# Reading a minibinder interface, replacement by replacement

The target is an amidase domain-containing protein from a Chloroflexota bacterium.

Target sequence: MNKSELPFLSATVLSKLLAAKEVSPVEATEAYLERIQSLDSTIRAFVTVTAETALVSAKQSEQEIVKGDHRGPMHGIPVAVKDQIYTKGVLTTGGSPVFGDFVPAFDATVVENLRKSGAVMLGKLNMTEFATSGLFTSV

Starting binder sequence: SRYVVLQNKKGEVEAWAFESGRFFNVADLEHPAVDALVGDEFAILLIRDSEGRYFLRRVPLDENN

Co-folded model of the target and the binder:
């Protein structure tokens, strides 16, 4: 399978490929990061991209899956969350200039659950002025 | 909230249920959503068509279909 095709798979299909070790979390994360960088109008889609920590997390998830320590269907799946969702240690602006330098000291519950699942956090998504909280991830 | 809503580049929308740990299909969109509001029983998807017009679509979040 071509690496560039990975961002077009459903989470269900990618999850099966990761669990079967036909694709690694590192390969999937690299594919998403490359697409963010090069071809998708994702510069406007992302407020913050956390590429270095994403690759570290992807490698950890890869090692866990190889050892048979599989955490469930989200293990190794690249995700991003809206920039209003508290993400510890990551700039979280909510799309507002008022909070342009805010870095939370703790995760929102959804982010805690995503981290426990072994999902790979790519960064923070842009928001519309009328968008409120949503547990939505897209690349 | 009980769900994370996920979307790939094709506009296939899925949900991940925290309690069961499972995925389920929510919608298959011709144009991927550009934003979403996720509630306990429904999500509201903001969709931009090829002509740049915005539409809202309400989709149920029901793991059992």
């Amino acid at each position: 399978m071509n690496k560039s095709e990975l961002p077009f798979l459903s989470a269900t299909v990618l999850s099966k490929l990761l669990a079967a070790k036909e694709v690694s979390p590192v390969e999937a994360t690299e594919a998403y990061l490359e697409r963010i960088q090069s071809l998708d109008s994702t510069i406007r889609a992302f407020v913050t991209v956390t590429a270095e920590t994403a690759l570290v997390s992807a490698k950890q998830s890869e090692q866990e899956i190889v050892k048979g320590d599989h955490r469930g269907p989200m293990h190794g799946i690249p995700v991003a969350v809206k920039d209003q969702i508290y993400t510890k240690g990551v700039l979280t602006t909510g799309g507002s200039p008022v909070f342009g330098d805010f870095v939370p000291a703790f995760d929102a519950t959804v982010v805690e659950n995503l981290r426990k699942s072994g999902a790979v956090m790519l960064g923070k998504l842009n928001m519309t002025e009328f968008a409120t909280s949503g547990l939505f991830t897209s690349v | 909230s009980r769900y994370v809503v996920l979307q790939n580049k094709k506009g296939e929308v899925e949900a991940w249920a925290f309690e069961s740990g499972r995925f389920f299909n929510v919608a298959d969109l011709e144009h991927p959503a550009v934003d979403a509001l996720v509630g306990d029983e429904f999500a509201i998807l903001l969709i931009r068509d090829s002509e740049g017009r915005y539409f809202l679509r309400r989709v149920p979040l029901d793991e059992n279909n």

All structures and binding effects here are computed, and would need experiments to confirm them.

## 1. S1V and D35Q

What happens when the starting binder, our first baseline, receives S1V and D35Q? The modelled interaction gets weaker. Binder S1, in a loop, has no steady target contact, while D35 on strand 4 forms a salt bridge with target K82. The candidate cannot be placed reliably on the target. Neutral glutamine cannot keep that charge pairing, a plausible cause, though neither replacement is tested alone.

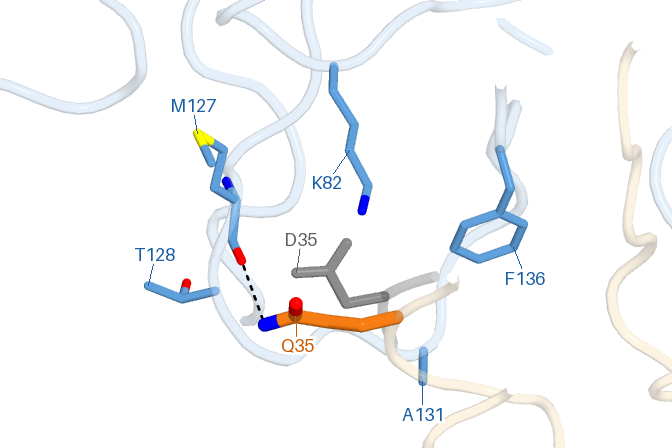
D35Q with target K82, M127 and F136, showing the old side chain in gray, the new one in orange and target residues in blue. Dashes in these pictures mark polar contacts in a single prediction; some don't hold up in repeat predictions, and the text doesn't count them.

## 2. E14F

How does an aromatic ring on binder strand 2, E14F, fare? It brings a predicted loss. The glutamate rests against target S10 and A11 and hydrogen bonds to the backbone of A11 and T12, as well as to T12 itself. Phenylalanine's ring cannot make those bonds, which may be why no dependable binding arrangement emerges.

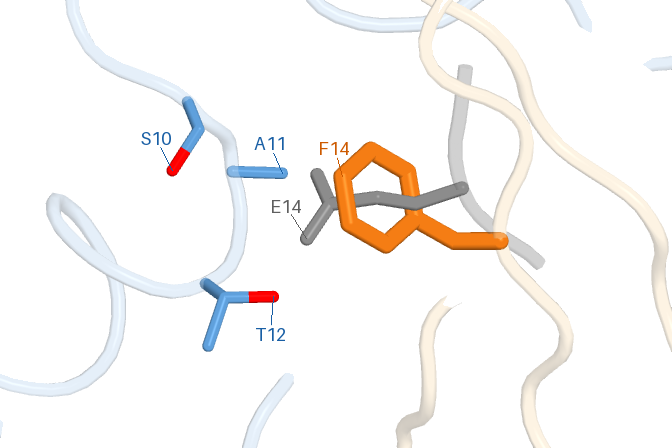
E14F beside target S10, A11 and T12.

## 3. L6Y

What does L6Y do on binder strand 1? It weakens the modelled interaction. The leucine only grazes target A11, M74 and V79, and with tyrosine the binder's placement becomes uncertain. A larger ring bearing a hydroxyl may fit poorly among these nonpolar neighbors.

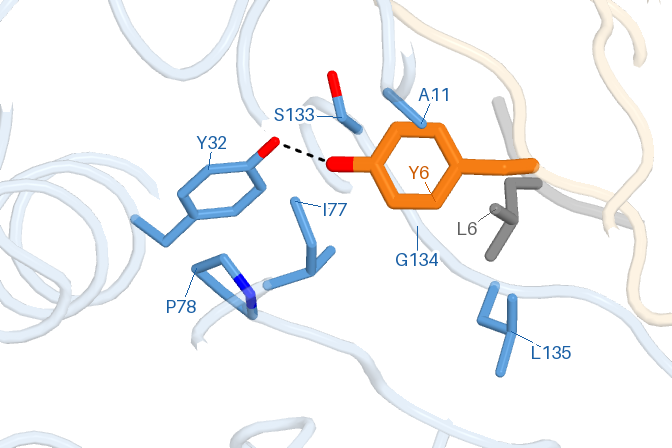
L6Y with target residues including A11, Y32, I77 and L135.

## 4. E12V

Does E12V on binder strand 2 make a difference? The prediction is essentially unchanged, so the starting design remains the baseline. Glutamate brushes target F8 and S10, and valine brushes only S10. This position appears too peripheral for its charge to matter much.

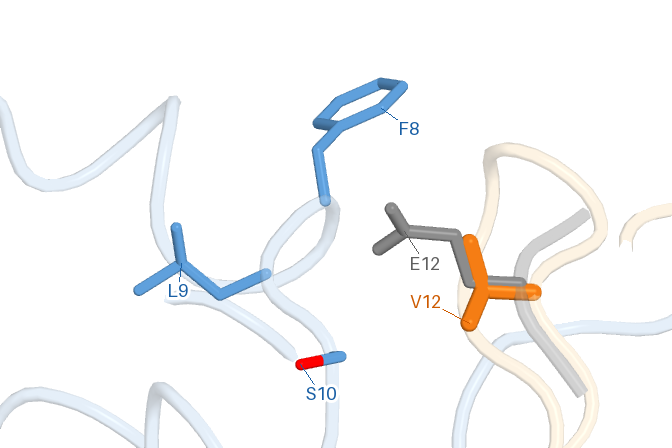
E12V near target F8, L9 and S10.

## 5. K9A

What follows from shortening a binder loop residue with K9A? The result is a large predicted gain, and this candidate becomes the baseline. Lysine lies against target P7, F8 and R35, placing its positive charge near the arginine's. Alanine keeps those contacts and the backbone-to-backbone hydrogen bond with P7. Relief of charge repulsion is the likely explanation, apparently outweighing the contacts lost between binder N8 and target S10, and between binder K10 and target F8.

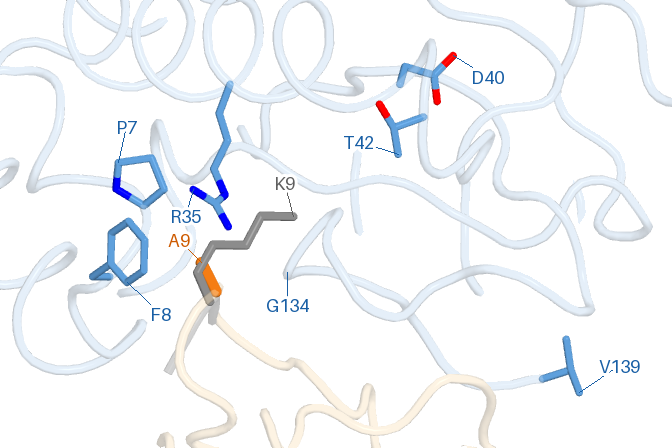
K9A with target residues including P7, F8 and R35.

## 6. A15G

How does the binder respond to A15G on strand 2? The modelled interaction gets stronger, and the replacement is carried forward. Neither alanine nor glycine touches the target steadily. Elsewhere, binder V5 gains contact with target F136, while binder N8 stops resting against target F8. These contacts do not clearly explain the result.

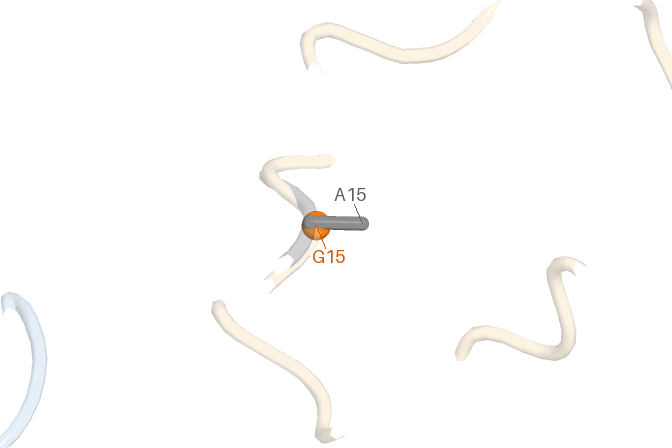
A15G, with no target residue near enough to draw.

## 7. G11F and G21A

What comes of pairing G11F on binder strand 2 with G21A on strand 3? Together they give a predicted gain, and both join the baseline. Position 11 has no steady target contact before or after, and position 21 still only skims target P73.

The contacts change elsewhere. Binder W16 trades target L114 for P73, and binder F18 picks up L114. Binder V5 loses a backbone hydrogen bond with target F136, and binder L6 loses its packing against target M74. The rearranged aromatic contacts may help, but neither replacement can be credited alone.

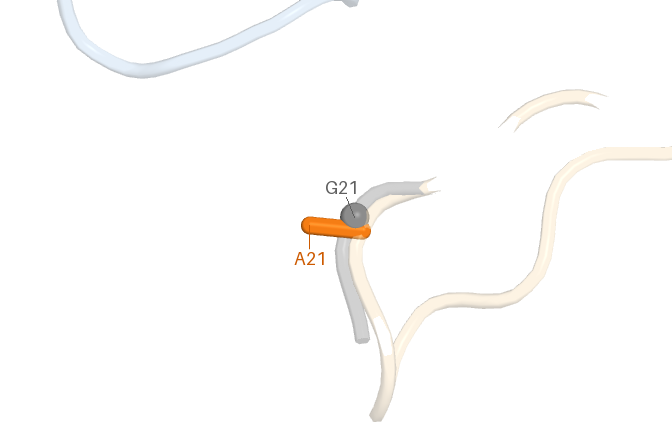
G21A, with no target residue within drawing distance.

## 8. V5F and A9L

What is the effect of two larger hydrophobic side chains, V5F and A9L? The modelled interaction gets much weaker. In the baseline, V5 on strand 1 lightly touches target F136 and T137, while binder A9 sits against target P7, F8 and R35. The candidate has no reliable placement. Crowding at either site is possible, but the two effects cannot be separated.

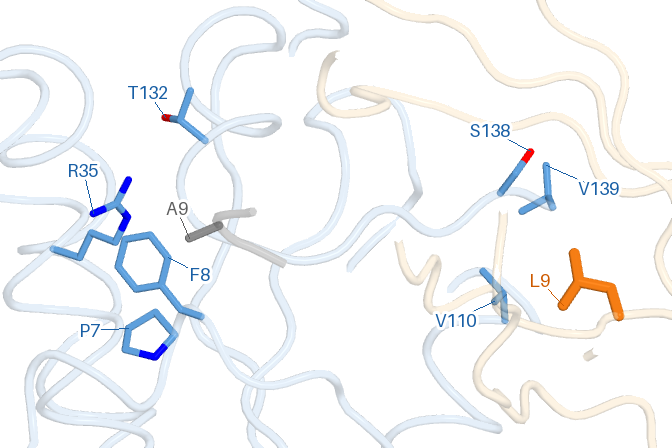
A9L laid onto the baseline's pose, with target residues including P7, F8 and R35.

## 9. E14W

Where does E14W on binder strand 2 lead? It leads to a predicted loss. Tryptophan lies against target S10, A11 and T12 but makes none of glutamate's hydrogen bonds. Binder F23 gains contact with target T12, and binder N8 loses its packing against target L9. Added nonpolar contact seems a poor exchange for those bonds.

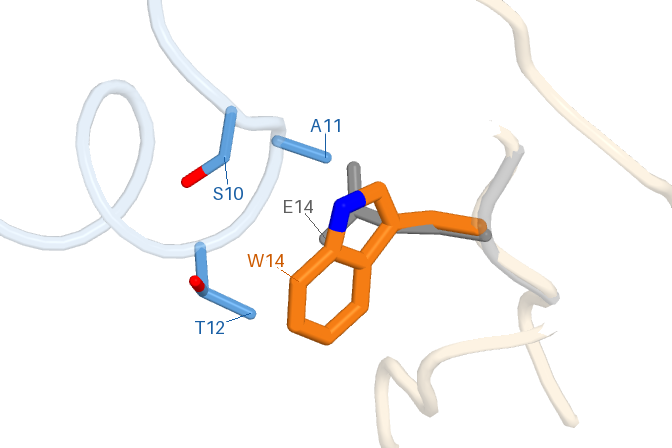
E14W beside target S10, A11 and T12.

## 10. A9V and K10Q

How do the neighboring loop replacements A9V and K10Q fare together? The predicted loss is large. Baseline A9 meets target P7, F8 and R35, and binder K10 again leans on target F8 in this baseline. Afterwards, the binder's position is uncertain. Valine branches close to the backbone and might disturb the hydrogen bond to target P7, although K10Q could also be responsible.

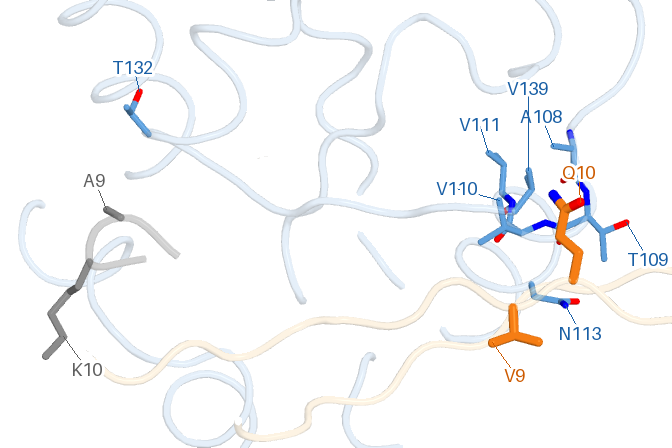
A9V and K10Q laid onto the baseline's pose, with target residues including V110, N113 and T132.

## 11. A33V

What does A33V change in another binder loop? The modelled interaction holds about level, and the baseline stays. Alanine just reaches target F136, whereas valine settles against it. The pairing is chemically reasonable, but a closer contact need not bring a predicted gain.

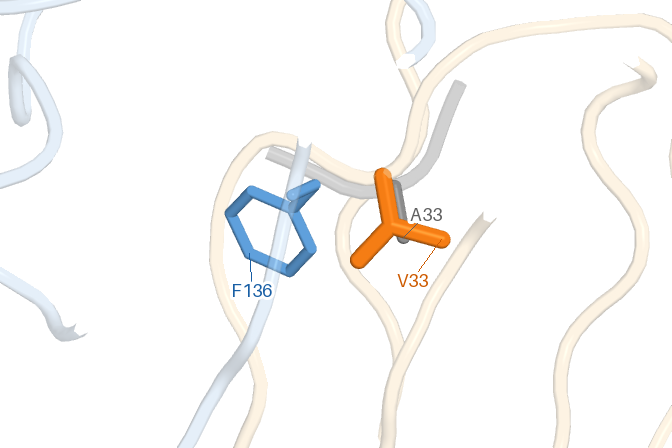
A33V next to target F136.

## 12. A9T and V38Q

What happens with the polar pair A9T and V38Q? The modelled interaction becomes far weaker, with no trustworthy placement. Baseline A9 adjoins target P7, F8 and R35, while V38 on binder strand 4 grazes target S138 and V139. Threonine branches like valine and might similarly strain the loop, but a cost from V38Q cannot be excluded.

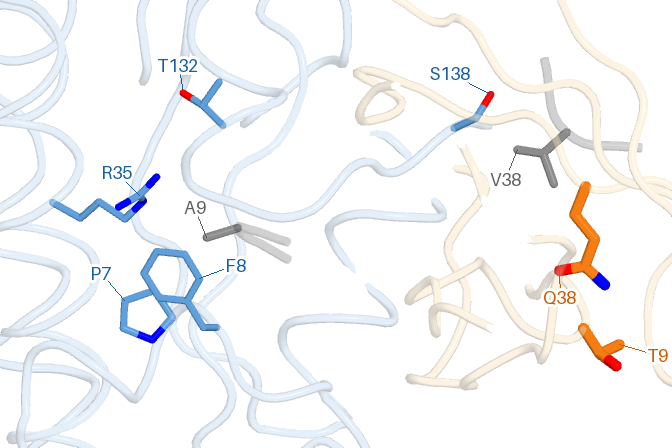
A9T and V38Q laid onto the baseline's pose, with target P7, F8, R35, T132 and S138.

## 13. V4I

Does the extra carbon of V4I on binder strand 1 matter? There is no clear predicted gain or loss, and valine is retained. It lightly touches target V110, F136 and T137, while isoleucine sits more firmly against target L114, T137 and V139. The contacts do not explain why this closer fit adds nothing.

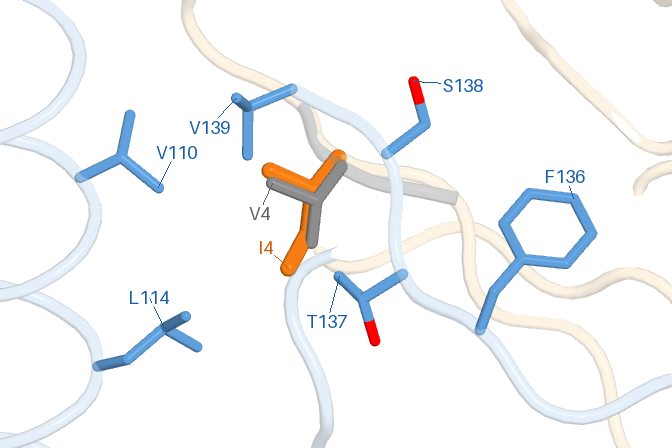
V4I with target residues including V110, L114, T137 and V139.

## 14. V34W

How does binder strand 4 take the much bulkier V34W? Predicted binding stays about the same, as does the baseline. Valine skims target M127, whereas tryptophan skims target K82 and T128, and the binder shifts its position. That movement may accommodate the ring without giving it a snug site.

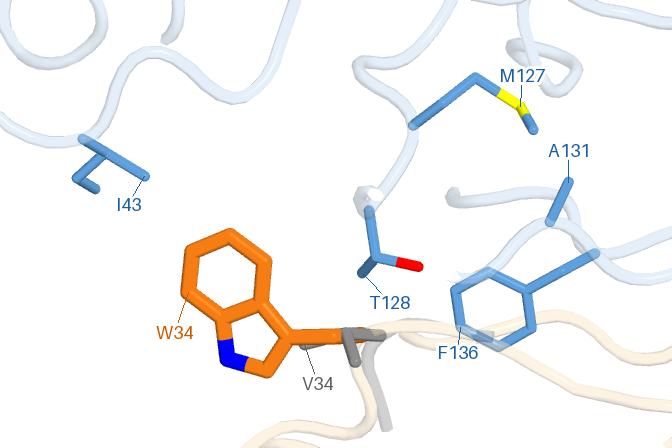
V34W with target residues including M127, T128 and F136.

## 15. E14I

What about a branched aliphatic residue on binder strand 2, E14I? The modelled interaction gets weaker. Isoleucine keeps contact with target S10 and A11, and binder F23 gains contact with target S15, but the hydrogen bonds to target A11 and T12 disappear. Phenylalanine, tryptophan and isoleucine differ in size and shape, so their shared predicted loss points to the missing carboxylate.

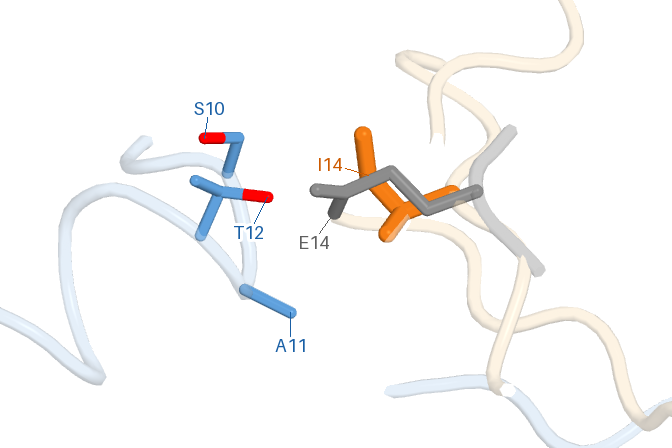
E14I beside target S10, A11 and T12.

## 16. E12H and A21E

What results from combining E12H on binder strand 2 with A21E on strand 3? The modelled interaction is little changed, and neither replacement is kept. Histidine rests against target S10, where glutamate only brushes F8, L9 and S10. The new binder E21 keeps alanine's glancing contact with target P73 and just reaches target R71, without forming a salt bridge.

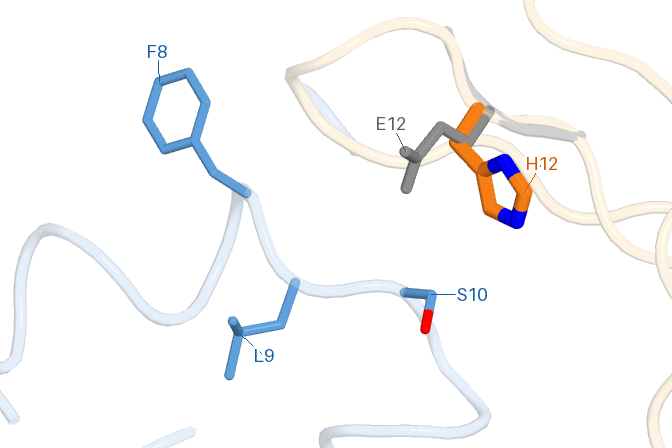
E12H near target F8, L9 and S10.

## What this target wants from a binder

The best design overall is candidate 7, which carries K9A, G11F, A15G and G21A. Its modelled interaction is far stronger than the starting design's, and its interface is predicted with confidence.

Final binder sequence: SRYVVLQNAKFEVEGWAFESARFFNVADLEHPAVDALVGDEFAILLIRDSEGRYFLRRVPLDENN

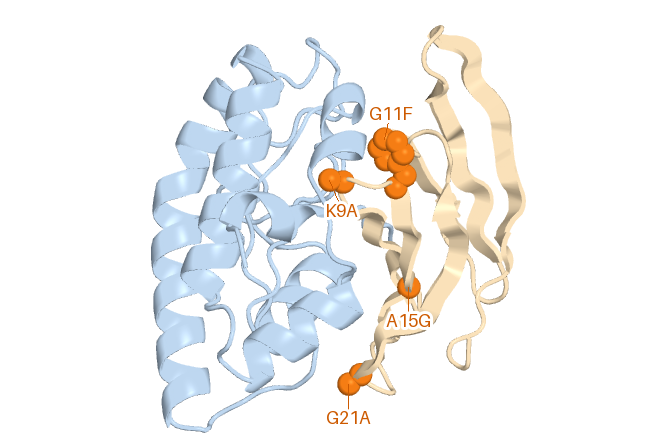
The whole final complex, with the target pale blue, the binder pale orange and side chains that differ from the start as orange spheres.

The predictions favor hydrogen bonds along the target stretch from P7 to T12. Binder N8 bonds to the backbone of target F8 and L9, binder A9 to that of target P7, and binder E14 to target A11 and T12. Glutamate is preferred at position 14 over every hydrophobic alternative tried. Position 9 does best as alanine, with no positive charge beside target R35. Leucine, valine and threonine there all accompany large predicted losses, though always with a second replacement. Size alone is an incomplete explanation, since the long lysine still finds a place.

Aromatic binder residues supply much of the nonpolar contact in the favored design: W16 covers target P73 and M74, F18 covers target V110, N113 and L114, and F23 covers target A11, P73 and M74. Binder Q7 rests on target F136, and binder K10 on target F8. None of these is varied alone. An acidic residue at binder position 35, facing target K82, also appears worth keeping.

Binder positions 4, 12, 33 and 34 tolerate the replacements tried without predicted benefit. The predictions favor retaining binder G15 and the F11 and A21 pair, while avoiding tyrosine at position 6, positive charge at position 9 and hydrophobic side chains at position 14.